Interviewer: Which surface does this minibinder cover on its target, the autoproteolytic subunit of bacterial translesion DNA polymerase V?

The target sequence is: MTINYLGLISASDLPASFTKFFVEPVSVGFPSPANDYLESPIDLNKYLIKNGAATFLVRVSGDSMLNANIADQAILIVDRSLKPKHGSIVVASLDGDFVCKRLQLKPRLCLLPENPKYEPIYIQHGQDLDIMGTVTAAINKFE

The starting binder is: SEFAEVFVALSLELIAEQNGAKPNDKLVKELLDRFKKAAEKNKGKFTDKMKKQAELLISLFEKTLSLTSKKEKIKVLMYLVFKFMEFLADINN

A model of the two together, with the target as the first chain:
Amino acid sequence: MTINYLGLISASDLPASFTKFFVEPVSVGFPSPANDYLESPIDLNKYLIKNGAATFLVRVSGDSMLNANIADQAILIVDRSLKPKHGSIVVASLDGDFVCKRLQLKPRLCLLPENPKYEPIYIQHGQDLDIMGTVTAAINKFE
Amino acid sequence: SEFAEVFVALSLELIAEQNGAKPNDKLVKELLDRFKKAAEKNKGKFTDKMKKQAELLISLFEKTLSLTSKKEKIKVLMYLVFKFMEFLADINN
Repeated sequence: MTINYLGLISASDLPASFTKFFVEPVSVGFPSPANDYLESPIDLNKYLIKNGAATFLVRVSGDSMLNANIADQAILIVDRSLKPKHGSIVVASLDGDFVCKRLQLKPRLCLLPENPKYEPIYIQHGQDLDIMGTVTAAINKFE
Repeated sequence: SEFAEVFVALSLELIAEQNGAKPNDKLVKELLDRFKKAAEKNKGKFTDKMKKQAELLISLFEKTLSLTSKKEKIKVLMYLVFKFMEFLADINN
């Protein structure tokens, strides 16, 4: 797994992005008057980012987190202000190598892949684990 | 701030090296010197935590400069950028 730093995120550096959502799905496959039920446009920055000053972006390479809906080449939104807890998805340095894994604190400290093809990483005596931040969202592009 | 300017330049160097650019040790040495000067100027305002953070950052600057492997330099440089973010958050509080 490879982690590439993409940059900080700042509300002042990114224009607001808006996406309209339909409240109800079209059940019969033709136009619906559902426009009366549209929610307000969503601001993707506000939706995705709780604390912009504490947030950075990385790109992941590999599929070890696939079952957590983190595909190869996903962009991770990482928040340094969130204290990682049992079950958090984290970006961490382990002996100088950067990884994205699920943090298990109990019964034993380890980094869990979200893909059965990969083994848990149990933190051994003498290993340096440093958590860089908590992953709050992943962006998968299908182009 | 002087610290933010160093951080921005350092983070741009990391991005460049991740994308295949030749390591720019001259720039990184200059950024280390600017960081040390800024740290000395502001040392009266540092908590004990921030003094330790500054020492760590200096050691990471020196570590990436001492490495010859491009892959290992990028790993240390990335760790330096992440720890620098932590320092900036503390100095701005």

Designer: Mostly strands, including a hydrophobic patch of target residues Y5, L8, F56, F98 and M132, with acidic D97 and D130 alongside. Binder helices 1 and 4 lie against it. Every structure and binding outcome here comes from computation rather than experiment. Each mutant is compared with the template, the best design so far.

Interviewer: Binder T64, in helix 3, has no steady target contact. What affinity change is expected for T64→I?

Designer: None to speak of. Isoleucine makes no steady contact either. Binder I15 loses its contact with target Y5, at no apparent cost.

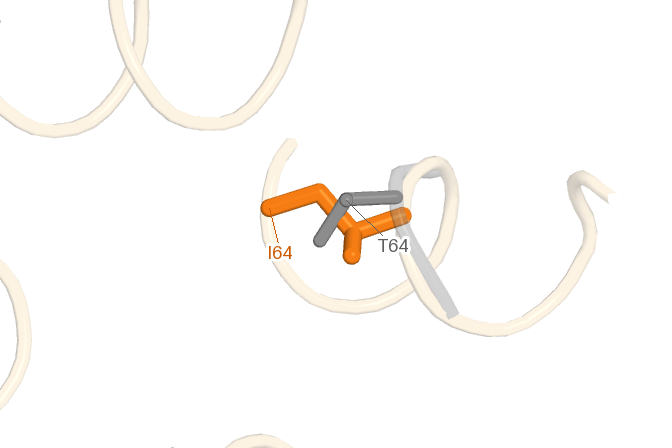
T64→I, with the old binder laid onto the new pose, the old side chain gray and the new orange; target residues, blue in other close-ups, are too distant to draw. Throughout, dashed lines are the polar contacts of just the one model drawn; the text counts only contacts that most of the models share.

Interviewer: Binder E30, in helix 2, is also off the interface. How does E30→K rank against the template?

Designer: They look equivalent in the predictions. Lysine does not engage the target, though binder E86 now sits near the similarly charged target D130.

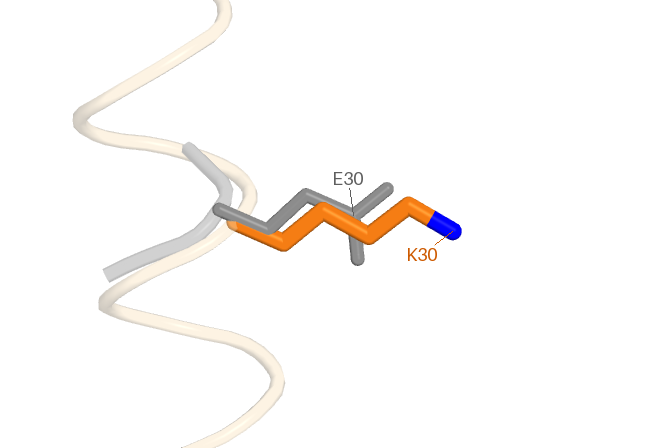
E30→K, with no target residue near enough to draw.

Interviewer: Binder Y79, in helix 4, touches target S93, F98, D130 and M132, and hydrogen-bonds to D130. Does Y79→S retain less affinity?

Designer: Yes, it is predicted to retain less, and no reliable bound arrangement emerges. Serine keeps a hydroxyl, but probably cannot replace the ring's reach or packing surface.

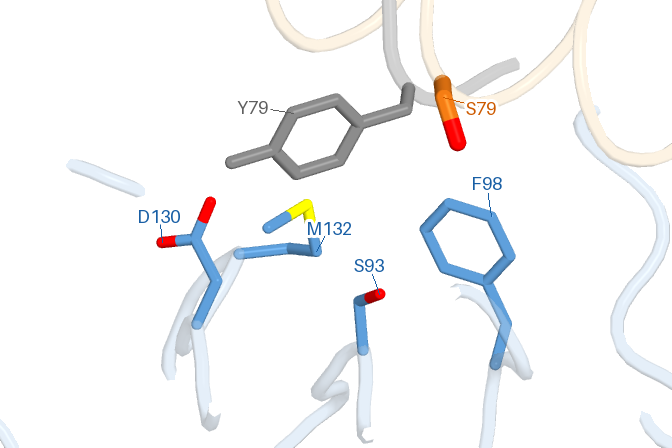
Y79→S beside target S93, F98, D130 and M132.

Interviewer: Binder S11, in helix 1, only grazes target Y5. What is expected of S11→Y?

Designer: A large fall in predicted affinity. The binder's placement becomes uncertain, perhaps because a bulky, rigid ring does not fit here.

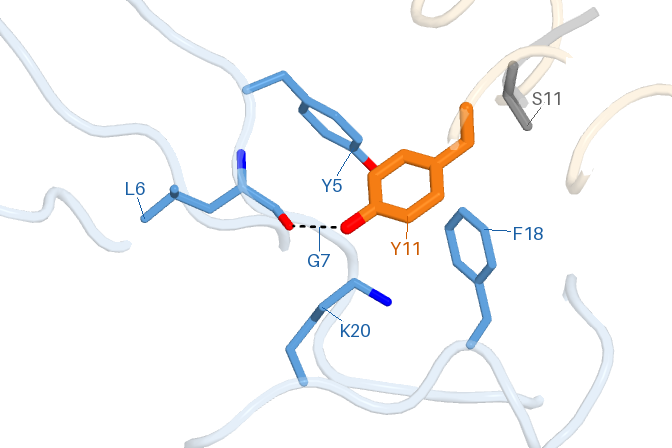
S11→Y with target Y5, L6, G7, F18 and K20.

Interviewer: Binder F82, in helix 4, nestles among target Y5, F56, F98 and M132. Which binds more strongly, F82→L or the template?

Designer: Neither, as modelled, so phenylalanine stays. Leucine reaches the same partners, and binder M78 picks up target Y5. An aromatic ring appears dispensable here.

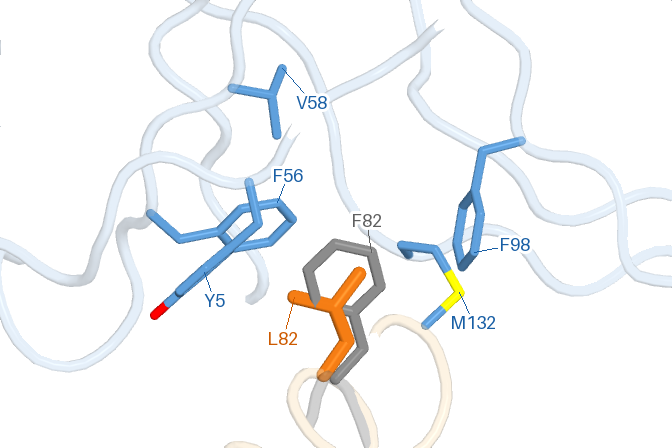
F82→L among target Y5, F56, V58, F98 and M132.

Interviewer: Does F82→Q, amid those same target residues, lose affinity?

Designer: Yes, the predicted loss is large, and the complex has no dependable geometry. Burying a polar amide among hydrophobic groups probably strips away its water without supplying replacement hydrogen bonds.

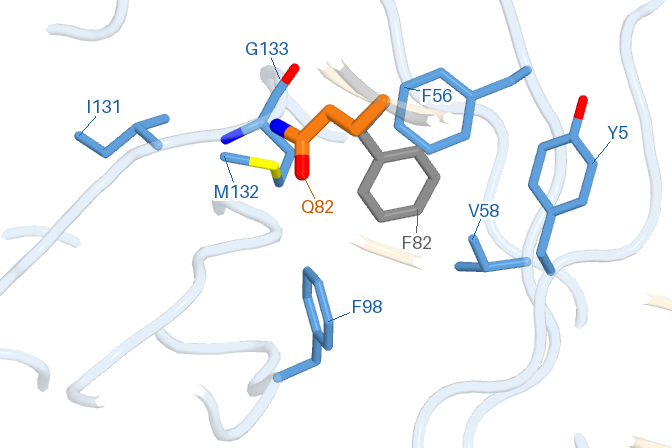
F82→Q laid onto the template's pose, near target Y5, F56, F98 and M132.

Interviewer: And what change is expected from F82→R in that patch?

Designer: A large decrease, again without a trustworthy placement. Arginine is long and charged, so both crowding and the cost of burying a charge are plausible causes.

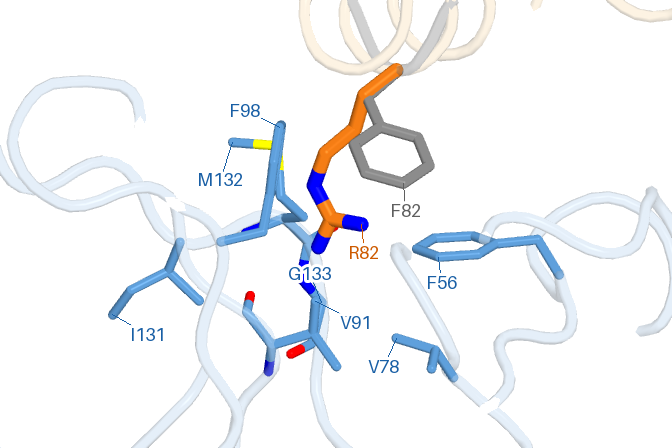
F82→R laid onto the template's pose, near target F56, V78, V91, F98 and M132.

Interviewer: Back to binder S11 and its faint contact with target Y5. How does S11→E rank?

Designer: The mutant is predicted to bind more strongly and becomes the template. Glutamate lies against target Y5, hydrogen-bonds to it, and also bonds to the backbone of target L8, although binder I15 loses touch with Y5. A slender, flexible side chain seems to reach polar partners that serine cannot, without tyrosine's bulk.

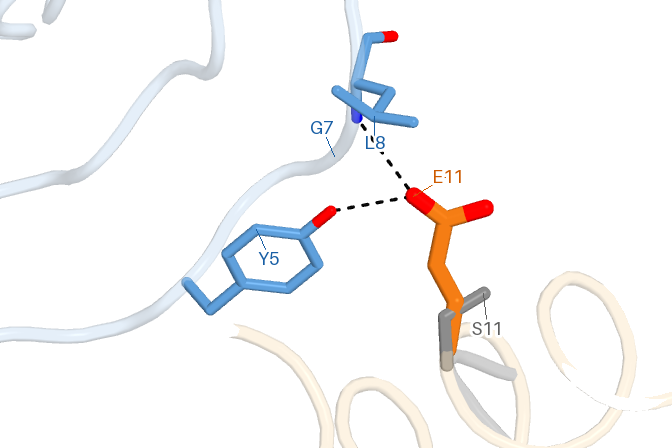
S11→E beside target Y5, G7 and L8.

Interviewer: Binder E5, in helix 1, has no lasting target contact. Does E5→K retain less affinity than this new template?

Designer: No, computed affinity is about the same. Lysine finds no partner either, which probably explains why reversing the charge matters little.

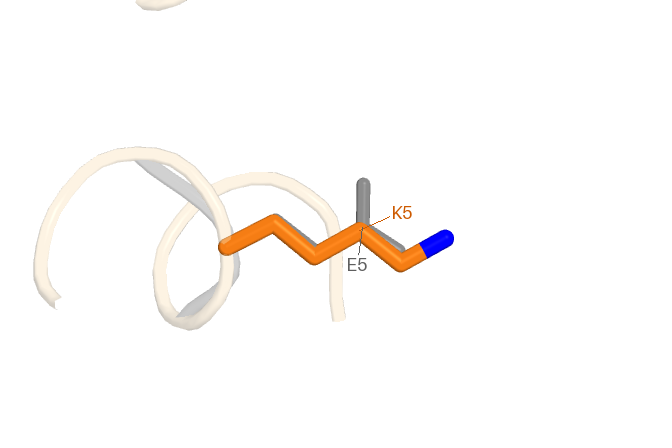
E5→K, with no target residue within drawing distance.

Interviewer: Binder M85, in helix 4, rests against target Y5, L8, F56 and R80. What should M85→F do to affinity?

Designer: A decrease is predicted. Phenylalanine keeps target L8, F56 and R80 and adds A53 and A54, but loses Y5. Flexible methionine may follow this surface better than a rigid ring, even one that touches new neighbours.

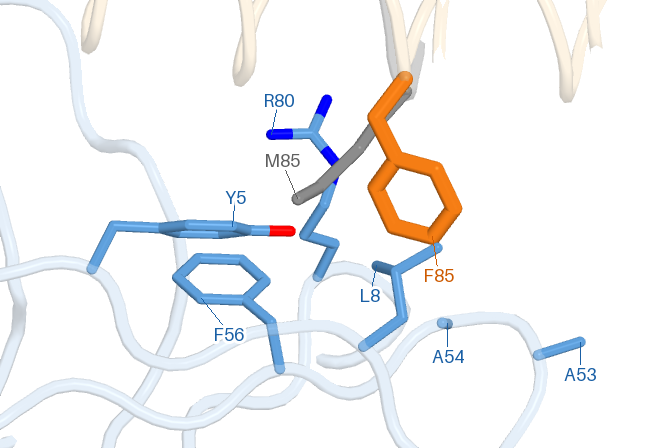
M85→F with target Y5, L8, A53, A54, F56 and R80.

Interviewer: Binder M78, also in helix 4, contacts target I3 and F98. Which is stronger, M78→Y or the template?

Designer: The template, by a wide predicted margin. The mutant has no convincing bound position. Tyrosine may be too broad and stiff for the space that methionine occupies.

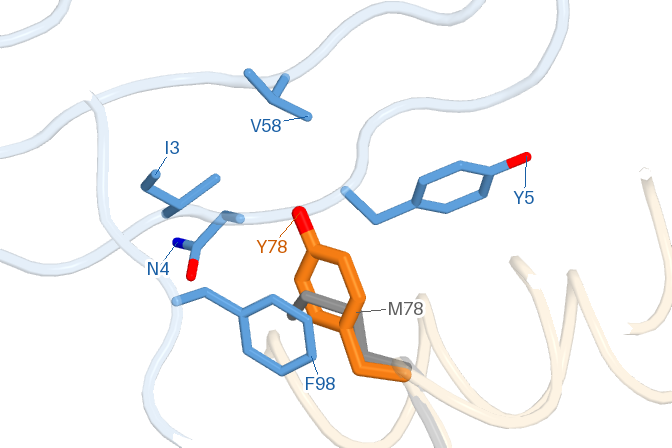
M78→Y with target I3, N4, Y5, V58 and F98.

Interviewer: Binder F82 still meets target Y5, F56, F98 and M132. Does F82→V give up affinity?

Designer: Yes, modelled affinity drops. Valine keeps target F56 and M132 but misses Y5 and F98, though binder M78 gains contact with Y5. Since leucine is tolerated, this position seems to need reach as well as hydrophobicity.

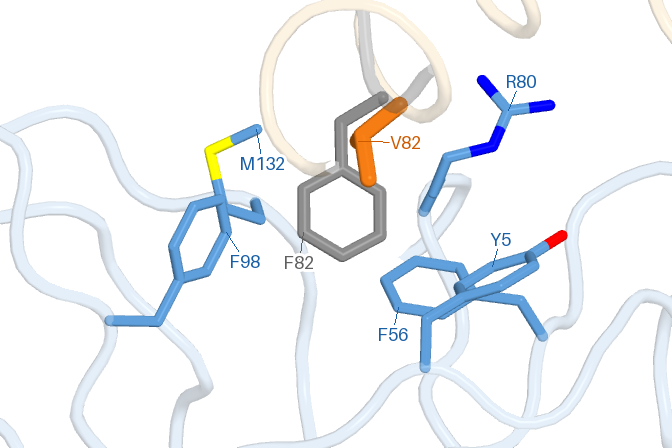
F82→V among target Y5, F56, R80, F98 and M132.

Interviewer: Binder L12, in helix 1, makes no consistent target contact. What is the expected change for L12→S?

Designer: An increase, so it joins E11 in the template. Serine has no steady target contact either, so the contacts do not explain the gain.

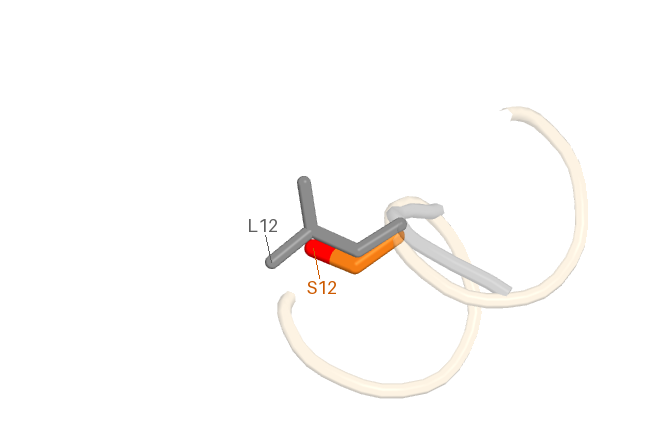
L12→S, with no target residue close enough to show.

Interviewer: Binder E11 leans on target Y5 and hydrogen-bonds to it and to the L8 backbone. How does E11→Q compare?

Designer: The two are level in predicted strength, and glutamate stays. Glutamine preserves the packing and hydrogen bond with target Y5 but drops the bond to L8. That suggests engaging Y5 matters more than the charge or the backbone bond.

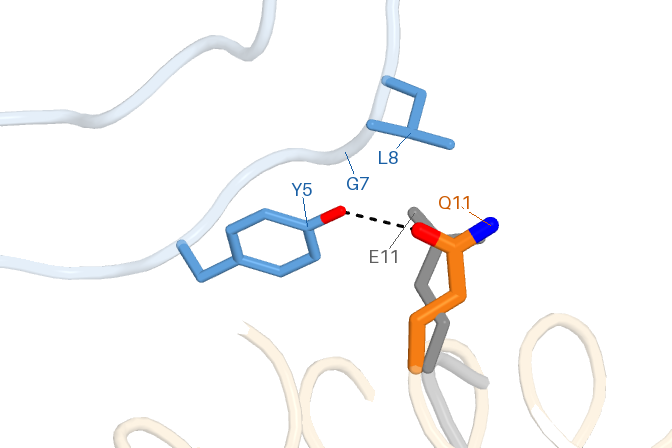
E11→Q beside target Y5, G7 and L8.

Interviewer: Binder K83, in helix 4, forms a salt bridge with target D130. Does K83→I hold less affinity?

Designer: Yes, according to the prediction. Isoleucine makes no steady target contact. Binder E86 also ceases to sit near D130, but any relief from that repulsion apparently fails to repay the lost salt bridge.

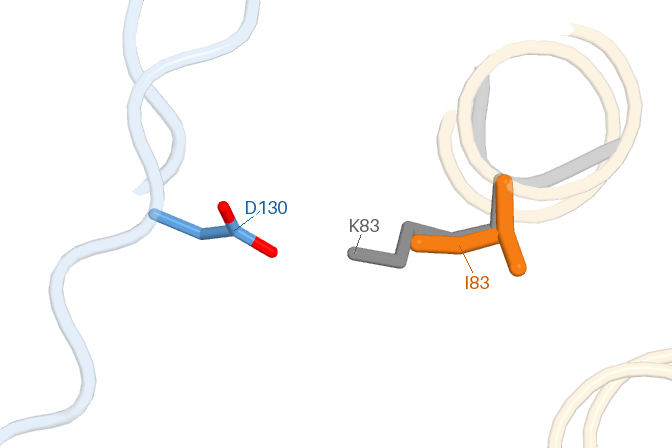
K83→I beside target D130.

Interviewer: What is expected of F82→Y, adding a hydroxyl to the ring that touches target Y5, F56, F98 and M132?

Designer: A large decrease in computed affinity. Tyrosine touches target R80 and M132 and hydrogen-bonds to the I131 backbone, leaving the aromatic partners behind. Binder Y79 also loses target M132. Satisfying the hydroxyl may pull the ring out of its hydrophobic seat.

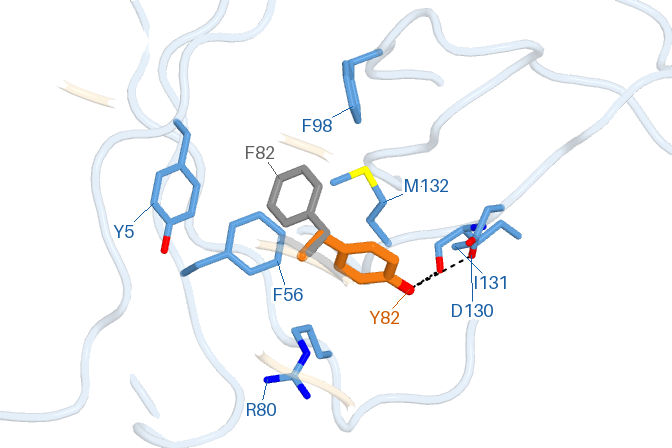
F82→Y with target Y5, F56, R80, F98, D130, I131 and M132.

Interviewer: Binder I15, in helix 1, touches target Y5 in the current template. Which ranks higher, I15→M or the template?

Designer: Neither has a predicted edge, so isoleucine stays. Methionine contacts target L6 instead, perhaps an even trade of hydrophobic contacts.

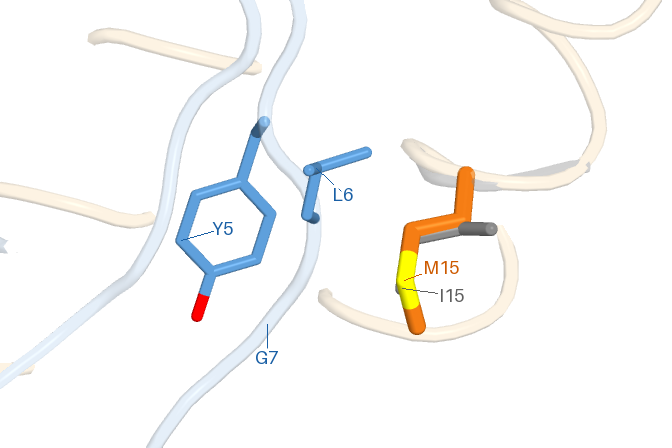
I15→M beside target Y5, L6 and G7.

Interviewer: Binder Q18, in helix 1, lies against target N4 and Y5 and hydrogen-bonds to the Y5 backbone. Does Q18→R retain less affinity?

Designer: Yes, far less, as modelled. Arginine hydrogen-bonds to target N4 but gives up the packing and the backbone bond, and binder M78 loses target I3. Glutamine's shorter, neutral amide probably matches this strand better.

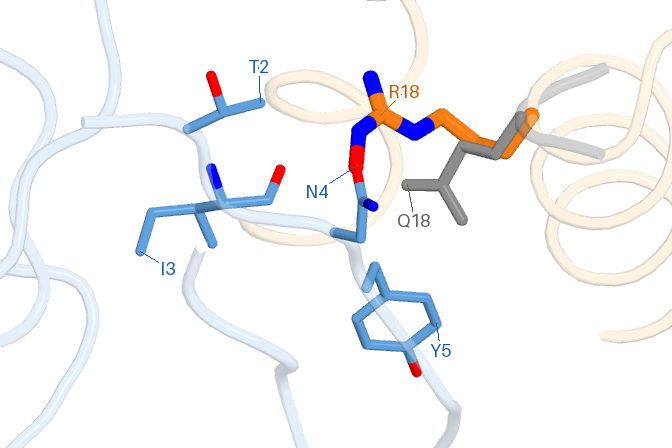
Q18→R with target T2, I3, N4 and Y5.

Interviewer: Which design is best overall?

Designer: The one carrying S11→E/L12→S. It is predicted to bind far better than the starting design, with a confidently modelled interface.

Its sequence is: SEFAEVFVALESELIAEQNGAKPNDKLVKELLDRFKKAAEKNKGKFTDKMKKQAELLISLFEKTLSLTSKKEKIKVLMYLVFKFMEFLADINN

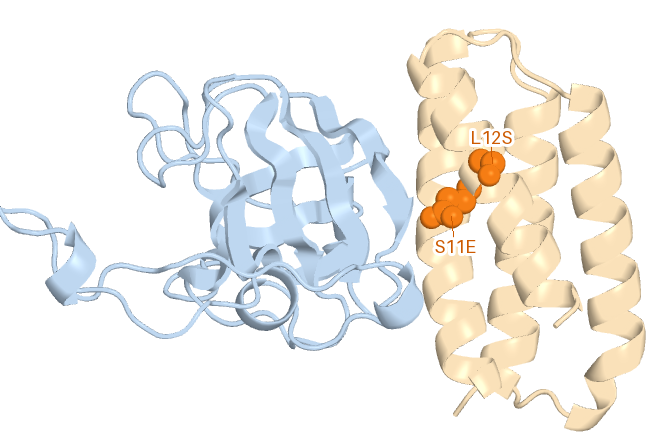
The whole final complex, with the target pale blue, the binder pale orange and the side chains from S11→E/L12→S as orange spheres.

Interviewer: What does this target want from a binder?

Designer: The predictions favor a fitted hydrophobic face on binder helix 4: phenylalanine or leucine at 82, flexible methionines at 78 and 85, and tyrosine at 79 to combine packing with a hydrogen bond. Beside that face, they favor binder K83 pairing with target D130. On helix 1, they favor glutamate or glutamine at 11 to engage target Y5, and glutamine at 18 to bond with its backbone. Serine at 12 helps for reasons the contacts leave open. Binder F7, L14 and V81 add packing, and K75 pairs with target D97, but no mutant tests them.

The predictions disfavor polar, charged or undersized side chains at binder position 82, tyrosine at 11 or 78, phenylalanine at 85, arginine at 18, serine at 79, and loss of the salt bridge at 83. Above all, they favor keeping a close fit around target Y5 and the neighbouring hydrophobic patch over trading it for new contacts.